A histidine on one strand of the target, an Fe2OG dioxygenase domain-containing protein from Hirschia, offered a ring for both packing and hydrogen bonding. Nearby lay hydrophobic strand residues, several aspartates and a terminal lysine. A helical minibinder of 69 residues was modelled against this surface.

Target sequence: MTDYSDIRTQAARKGLFETPIAQCRLQNADGFMADIRKLILDKQAEDPEGVGRSNVGGWHSDVDMLHWGGAAAQKLADTVIAVARRMSAFPGGSHDDYHWLCQMWANVSGAGASNHLHMHPGNLWSGALYVDMGGAEANPELGGAFYFEDPRYPLVNMHNTRFRFANADGTPMQVMPEVRPAAGDILMFPAWLRHGVKPYHGDGVRISVAFNIDAVLK

Starting binder sequence: SIEEEIEEVRELLREEIKDKGLAEEIYNDMMKALEKLPEGKQKTVLAVVRKAAQMKVASMALNVLKEYL

In silico complex, binder last:
């Protein structure tokens, strides 16, 4: 009789294809944050219709914020480019071999506003500075959460909809993780990563500056 | 050819940059830079202006072009 009961396995857990995310917090920025908030609200008053993109309700500025946002917008662009450079690599080359370009726009969201799930193809990095969370920092029930969609896990394609892959600590991997940034936080992620903003239900306003970053070889 | 790329970039500026004055300023500064530069750098300038137009960031295009003027 063949007996296989002594067979054992030895396994090691490995991960591949990590998705790089940066979450940064501005320091010494109270004046800068106040200036940015004022600039955005003034622009909204000048152009109350704004433009339509992924926004559902709410207000979206034109995408050349460097044209209308003065020194504060330029400082923000320089800041997010510096973070992007630290998180980028060019095998055989240098970050200084590239012209770095930053597209920026503002969002102002009132009650009921959200952003559709979307992405920014053709760029390297996307992200946002969170300017005013409309009270959601203290009360997450107000909504307005930022979220990603894992590009590898179609939400409804597994037959077992309760299944999740486990993290190393045994907790379930999330398919649509939420991030709850505070005012002064910058979130940056690959431009190919789908993301959105859940509906905001507060009585205030939720304000952010979104950006896309690219690099063009000199 | 460089001539074909110049025309493509000019059309893209016209389509993507709403402020006609800014679009013309970018085009003029680009052409001044191209007159001065060797072929490798001419392609860089065209690529930067093309990308800035696609991103609709006129001010970034003007700032980069100053490095070549």
């Amino acid at each position: 009789m063949t007996d296989y009961s002594d067979i054992r396995t030895q396994a090691a857990r490995k991960g591949l294809f990590e998705t790089p995310i940066a979450q940064c917090r501005l320091q010494n920025a109270d004046g800068f944050m106040a200036d940015i908030r004022k600039l955005i609200l003034d622009k909204q008053a000048e152009d109350p219709e704004g433009v339509g993109r992924s926004n559902v309700g709410g207000w979206h500025s034109d995408v050349d914020m460097l044209h209308w946002g003065g020194a504060a917008a330029q400082k923000l662009a320089d800041t997010v480019i510096a973070v992007a450079r630290r998180m980028s690599a060019f095998p055989g080359g240098s970050h200084d071999d590239y012209h770095w370009l930053c597209q920026m726009w503002a969002n102002v969201s009132g009650a009921g506003a959200s952003n559709h799930l979307h992405m920014h193809p053709g760029n390297l990095w996307s992200g946002a500075l969170y300017v005013d969370m409309g009270g959601a920092e203290a009360n997450p029930e107000l909504g307005g959460a930022f979220y990603f969609e894992d590009p590898r896990y179609p939400l409804v394609n597994m037959h077992n909809t309760r299944f999740r892959f486990a993290n190393a600590d045994g907790t379930p991997m999330q398919v649509m993780p939420e991030v709850r940034p505070a005012a002064g936080d910058i979130l940056m992620f690959p431009a190919w990563l789908r993301h959105g903003v859940k509906p905001y239900h507060g009585d205030g306003v939720r304000i952010s500056v979104a950006f896309n970053i690219d690099a063009v070889l000199k | 050819s460089i001539e074909e790329e110049i025309e493509e970039v000019r059309e893209l500026l016209r389509e993507e940059i709403k402020d006609k004055g800014l679009a013309e300023e970018i085009y003029n500064d680009m052409m001044k830079a191209l007159e001065k530069l060797p072929e490798g750098k001419q392609k860089t300038v065209l690529a930067v202006v093309r990308k800035a137009a696609q991103m609709k960031v006129a001010s970034m295009a003007l700032n980069v072009l100053k490095e070549y003027l």

All structures and binding outcomes here were computed, and none was measured in an experiment.

At the start, the binder's third helix lay across the target's His99, Leu101, Asp214 and Val216. A short loop led into the fourth helix, which returned to His99. Each design below was made from, and compared with, the best one so far, called the template.

## Design 1: Tyr68Trp

Tyr68Trp was predicted to bind far worse. In the template, Tyr68 near the end of the binder's fourth helix packed against the target's His99 and hydrogen bonded to it. With tryptophan, the model found no reliable placement for the binder. The larger ring lacks a hydroxyl and may have suited neither the space nor the hydrogen bond geometry.

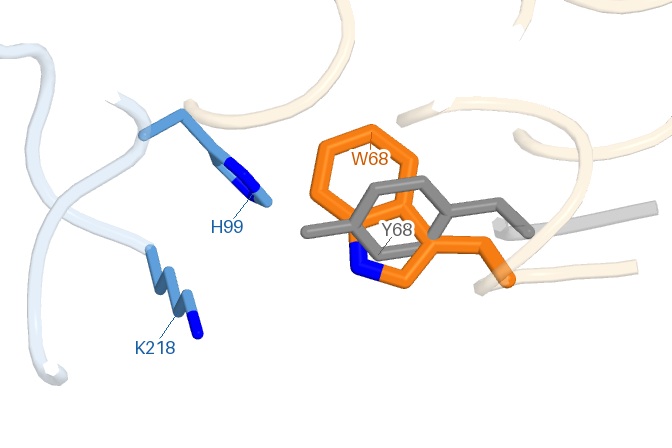
Tyr68Trp beside the target's His99 and Lys218, with the old side chain gray, the new one orange and target residues blue. The close-ups each come from a single predicted structure, whose polar contacts are dashed; the text counts only contacts that most of the models share.

## Design 2: Tyr68Gly

With Tyr68Gly, the design again ranked far worse. Glycine left nothing to pack on or hydrogen bond with the target's His99, and it also tends to destabilize helices. No convincing complex emerged. Since enlarging and removing the side chain both hurt, the position probably needed a close match to tyrosine.

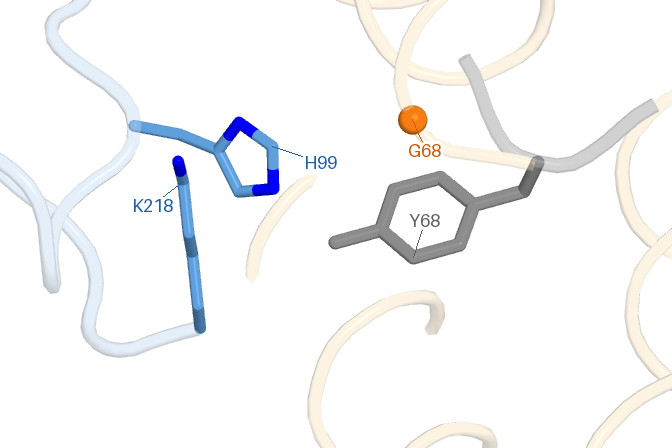
Tyr68Gly laid onto the template's pose, near the target's His99 and Lys218.

## Design 3: Ala52Val and Tyr68Asn

Ala52Val together with Tyr68Asn was expected to give a much weaker binder. Ala52, in the binder's third helix, had only grazed the target's Leu101, and valine added branched bulk there. Asparagine can form hydrogen bonds, but it lacks tyrosine's reach and aromatic face for the target's His99. The pose became uncertain. Losing Tyr68 could have been enough, so the effect of Val52 remained unknown.

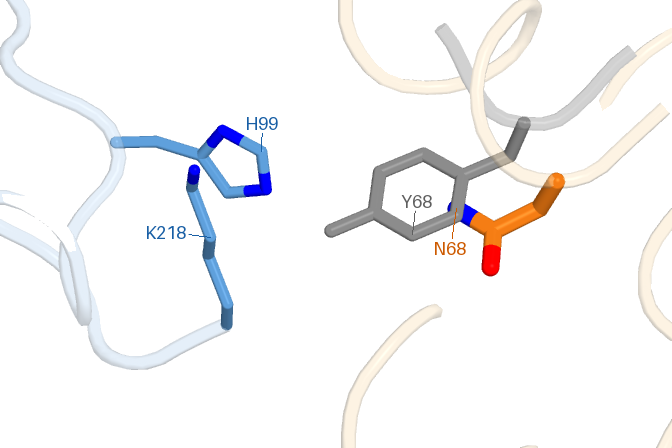
Tyr68Asn with the target's His99 and Lys218.

## Design 4: Leu22Asp, Lys56Met, Ala58Gly and Met60Ile

Combining Leu22Asp, Lys56Met, Ala58Gly and Met60Ile made binding far less likely, by the model. The binder's Met60 had rested on the target's Leu66, Leu101 and Cys102, a hydrophobic patch that flexible methionine may fit better than branched isoleucine. Ala58 had made a backbone hydrogen bond to the target's Asp64, and Leu22 had brushed its His67. Glycine and aspartate could have loosened their respective helices.

The binder's Lys56 had packed on the target's Val63, close to the like charge of its Arg53. Any benefit from removing that repulsion was hidden, as the variant had no dependable pose.

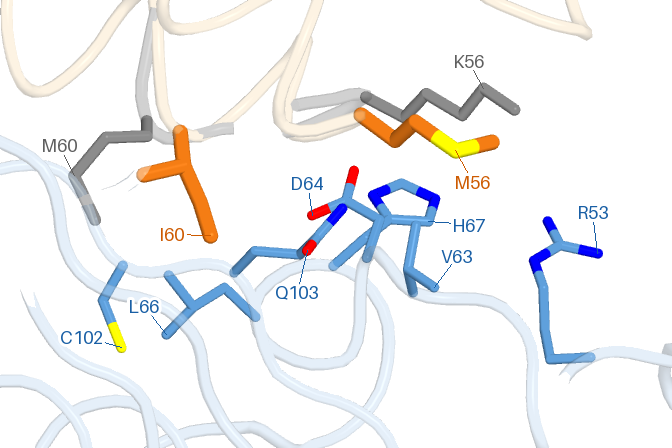
Met60Ile and Lys56Met laid onto the template's pose, with target residues including Arg53, Val63, Leu66 and Cys102.

## Design 5: Glu16Arg and Gln54Glu

The pair Glu16Arg and Gln54Glu was predicted to bind better. Neither position had made steady contact before. Afterward, Arg16 in the binder's first helix only brushed the target's Val63, and Glu54 in the third helix just reached its Gln103.

The clearer changes were elsewhere. The binder's Lys18 formed a salt bridge with the target's Asp64, while Lys56 no longer sat close to the target's Arg53 and instead paired with its Asp62. The mutations may have helped these lysines settle against the acidic loop, though neither was tested alone. This design became the template.

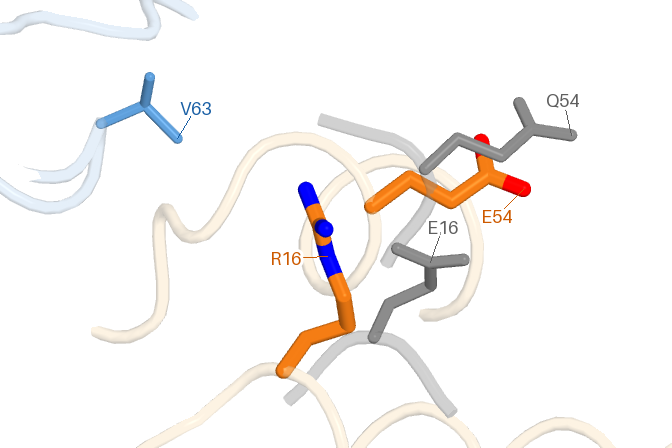
Glu16Arg and Gln54Glu, shown with the target's Val63.

## Design 6: Val64Ala

Val64Ala was expected to be a much stronger binder. Valine at this position in the fourth helix had packed on the target's His99, and alanine kept that contact. The binder's Lys41 also gained a hydrogen bond to the backbone of the target's Lys218.

These contacts hardly explained so large a gain. Alanine favors helices more than valine does, and its smaller size may have let the helix sit more comfortably against the histidine. Ala64 was carried forward in the new template.

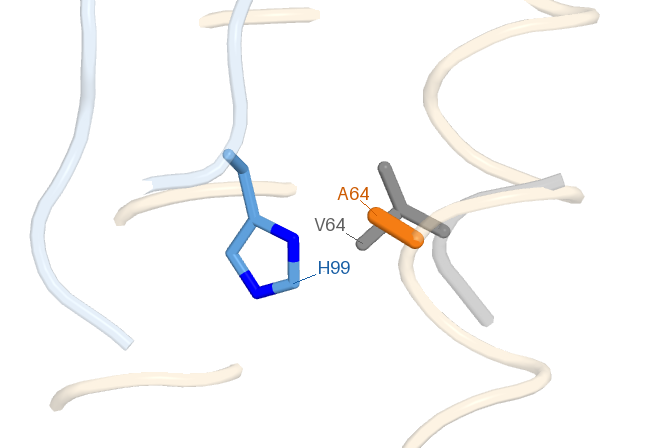
Val64Ala next to the target's His99.

## Design 7: Val48Gln, Lys51Trp, Lys56Phe and Val57Leu

A design carrying Val48Gln, Lys51Trp, Lys56Phe and Val57Leu ranked far below the template. The binder's Lys51 had laid its chain along the target's Leu101 and Val216 and formed a salt bridge with Asp214, while Lys56 paired with the target's Asp62. Aromatic replacements could supply neither charge.

Glutamine also put a polar group where Val48 had packed on the target's His99 and Val216, and leucine enlarged the loop residue facing its Leu66 and Gln103. The model could not place this binder reliably, and any of these changes might have contributed.

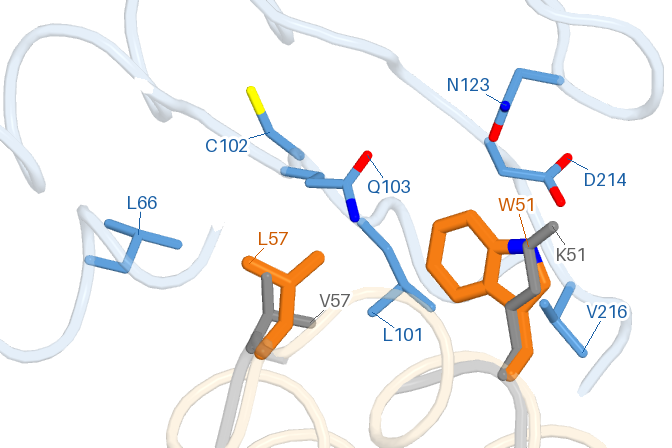
Lys51Trp and Val57Leu laid onto the template's pose, with target residues including Leu66, Leu101, Gln103 and Asp214.

## Design 8: Val57Ser

Val57Ser left predicted binding about the same. In the binder's loop, valine had packed on the target's Leu66 and Gln103, whereas serine hydrogen bonded to the backbone of its Cys102. The binder's Val48 also gained packing on the target's Leu101, and Lys51 a hydrogen bond to its Asn123. The new contacts seemed only to offset the lost ones, and the template was unchanged.

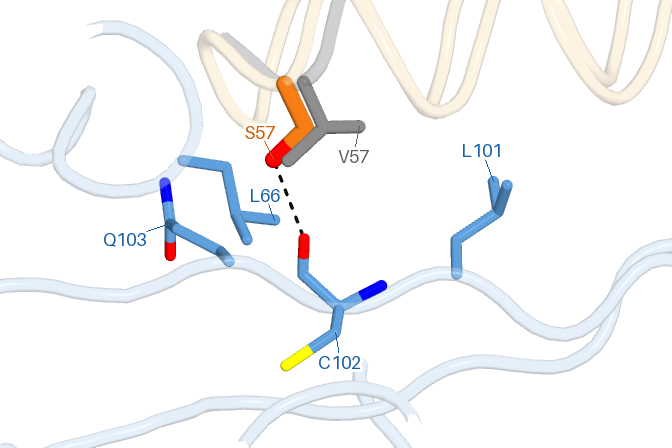
Val57Ser among the target's Leu66, Leu101, Cys102 and Gln103.

## Design 9: Asp19Asn, Val48Asp, Ser59Asn and Glu67Ile

Together, Asp19Asn, Val48Asp, Ser59Asn and Glu67Ile were expected to hurt greatly. Aspartate put a charge where the binder's Val48 had packed on the target's His99 and Val216, and burying a charge is usually costly. Isoleucine removed the salt bridge from the binder's Glu67 to the target's Lys218.

The other changes looked milder: Asp19 had rested on the target's His67, and Ser59 had lightly touched its Leu66 and Gln74. With no trustworthy pose, the effects could not be separated.

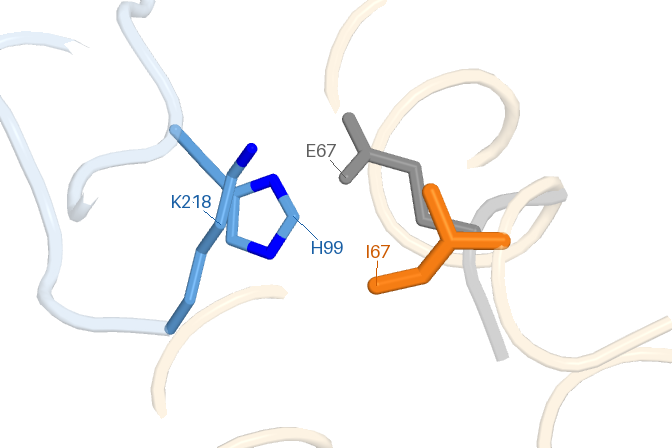
Glu67Ile laid onto the template's pose, near the target's His99 and Lys218.

## Design 10: Asp29Glu and Asn63Lys

Asp29Glu with Asn63Lys ranked about level with the template. These positions, in the binder's second and fourth helices, made no steady target contact before or after mutation. That was consistent with the unchanged outcome, and the pair was not adopted.

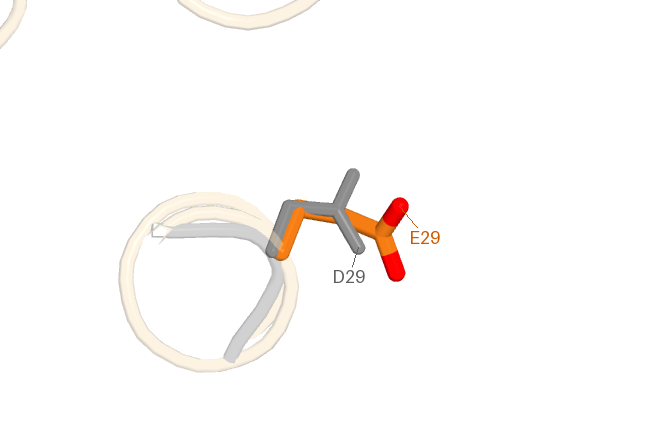
Asp29Glu, with no target residue close enough to be drawn.

## Design 11: Asp29Glu

On its own, Asp29Glu was predicted to bind about as well as the template. The side chain grew longer, kept its charge and still had no steady partner on the target. It was therefore unlikely to have masked a substantial effect of Asn63Lys in the previous design. The template stayed in place.

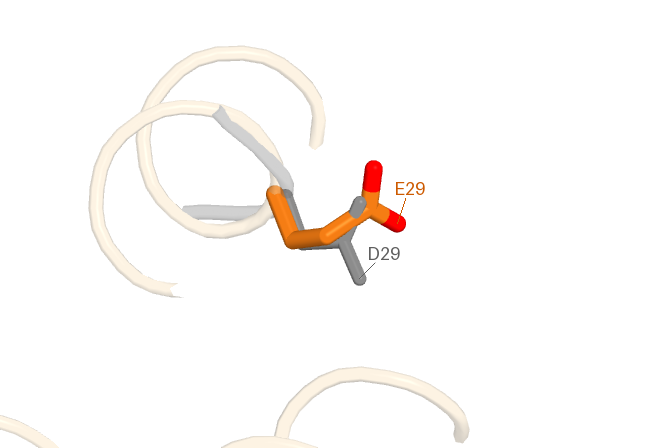
The single mutation Asp29Glu, too far from the target for any of its residues to appear.

## Design 12: Asp29Glu, Val57Ser, Asn63Lys and Leu69Lys

With Asp29Glu, Val57Ser, Asn63Lys and Leu69Lys combined, the design was more likely to bind, by the model. Ser57 again exchanged valine's packing for a hydrogen bond to the backbone of the target's Cys102. This time the binder's Lys63 formed a salt bridge with the target's Asp78. Val48 gained packing on the target's Leu101, and Lys51 added hydrogen bonds to its Asn123 and the backbone of its Gly122.

Glu29 and the terminal Lys69 made no steady contact. The first three mutations had been neutral in smaller sets, and Leu69Lys was never tested alone, so the gain could have come from that mutation or from the combination. All four entered the template.

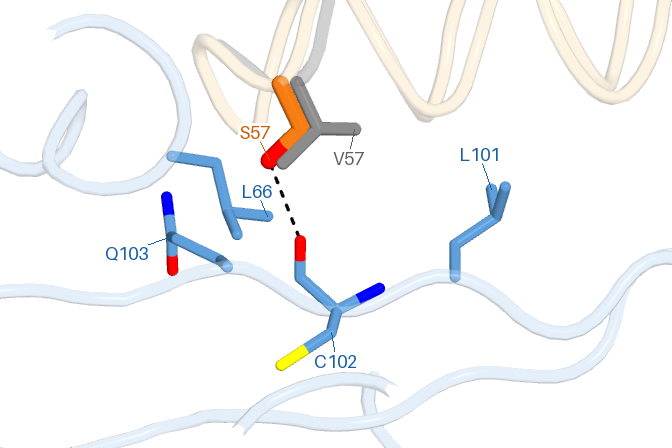
Val57Ser in the combined design, with the target's Leu66, Leu101, Cys102 and Gln103.

## Design 13: Lys51Glu and Glu67Asp

Lys51Glu plus Glu67Asp was predicted to bind much worse. The binder's Lys51 had joined hydrophobic packing with polar bonds to the target's Gly122, Asn123 and Asp214. Glutamate reversed its charge and would probably have repelled Asp214. Aspartate kept the charge of the binder's Glu67 but shortened a side chain that had packed on the target's His99 and reached its Lys218. No well-defined complex was found. The charge reversal was the likelier cause, though it was not isolated.

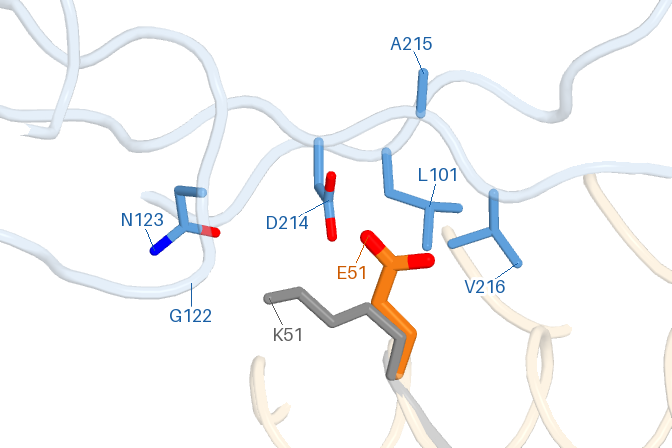
Lys51Glu laid onto the template's pose, with target residues including Leu101, Gly122, Asn123 and Asp214.

## Design 14: Val48Asn, Glu54Lys, Lys63Arg and Tyr68Trp

The set Val48Asn, Glu54Lys, Lys63Arg and Tyr68Trp was expected to yield a far weaker binder. Asparagine brought a polar amide to where Val48 had packed on the target's His99, Leu101 and Val216. Glu54Lys reversed a charge at the fringe near the target's Gln103, while arginine could in principle have kept the salt bridge to its Asp78. The pose was unreliable, but Tyr68Trp alone had already caused that, so little could be learned about its companions.

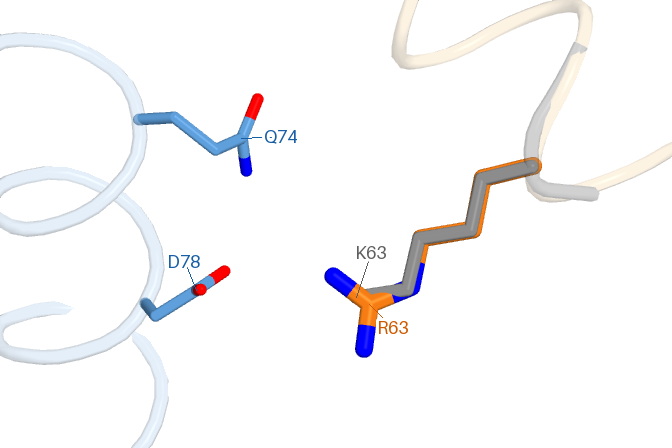
Lys63Arg laid onto the template's pose, beside the target's Gln74 and Asp78.

## Design 15: Ser57Gln and Tyr68Phe

Ser57Gln with Tyr68Phe ranked far worse. Glutamine may have been too long for the spot where serine bonded to the backbone of the target's Cys102. Phenylalanine kept the ring that had packed on the target's His99 but lacked the hydroxyl for a hydrogen bond. The model gave no credible pose. This fitted a role for the hydroxyl, although Gln57 could also have been responsible.

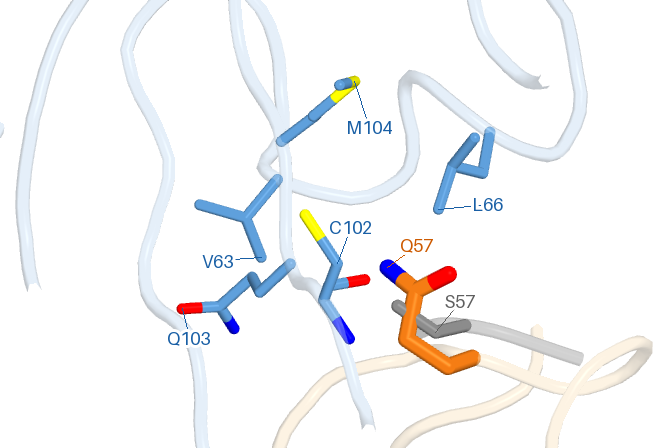
Ser57Gln laid onto the template's pose, with target residues including Leu66, Cys102 and Gln103.

## The final design and the site's preferences

Design 12 was the best overall and ranked far above the start, with a confidently predicted interface. It carried Glu16Arg, Asp29Glu, Gln54Glu, Val57Ser, Asn63Lys, Val64Ala and Leu69Lys.

Final binder sequence: SIEEEIEEVRELLRERIKDKGLAEEIYNEMMKALEKLPEGKQKTVLAVVRKAAEMKSASMALKALKEYK

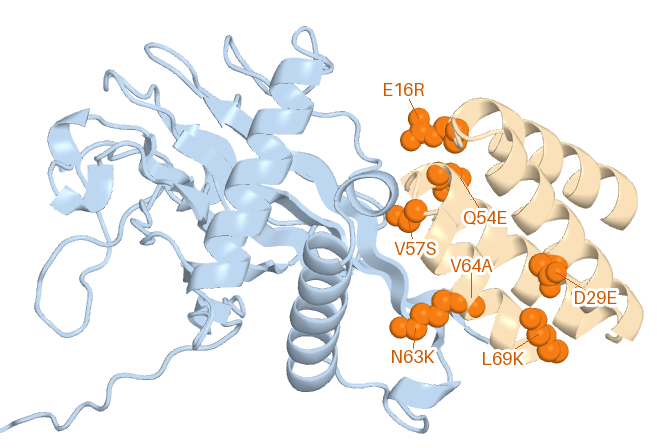
The final complex, with the target pale blue, the binder pale orange and side chains that differ from the start as orange spheres.

The predictions spoke most clearly around the target's His99, favoring tyrosine at binder position 68 and a small alanine at 64. Both preferences were supported by single mutations. Along the target's strands, the favored designs kept hydrophobic Val48, Met55 and Met60 on the patch around Leu101, with Lys51 reaching across to the target's Asp214. Binder position 57 accepted valine or serine.

Around this core, the predictions favored complementary charges: binder Lys18 and Lys56 by the target's Asp62 and Asp64, binder Glu67 by the target's Lys218, and possibly binder Lys63 by the target's Asp78.

The clearest change to avoid was replacing the binder's Tyr68. Polar residues at 48, loss of the positive charge at 51 and longer side chains at 57 also appeared only in designs predicted to bind far worse, but always alongside other mutations, so those warnings were less certain.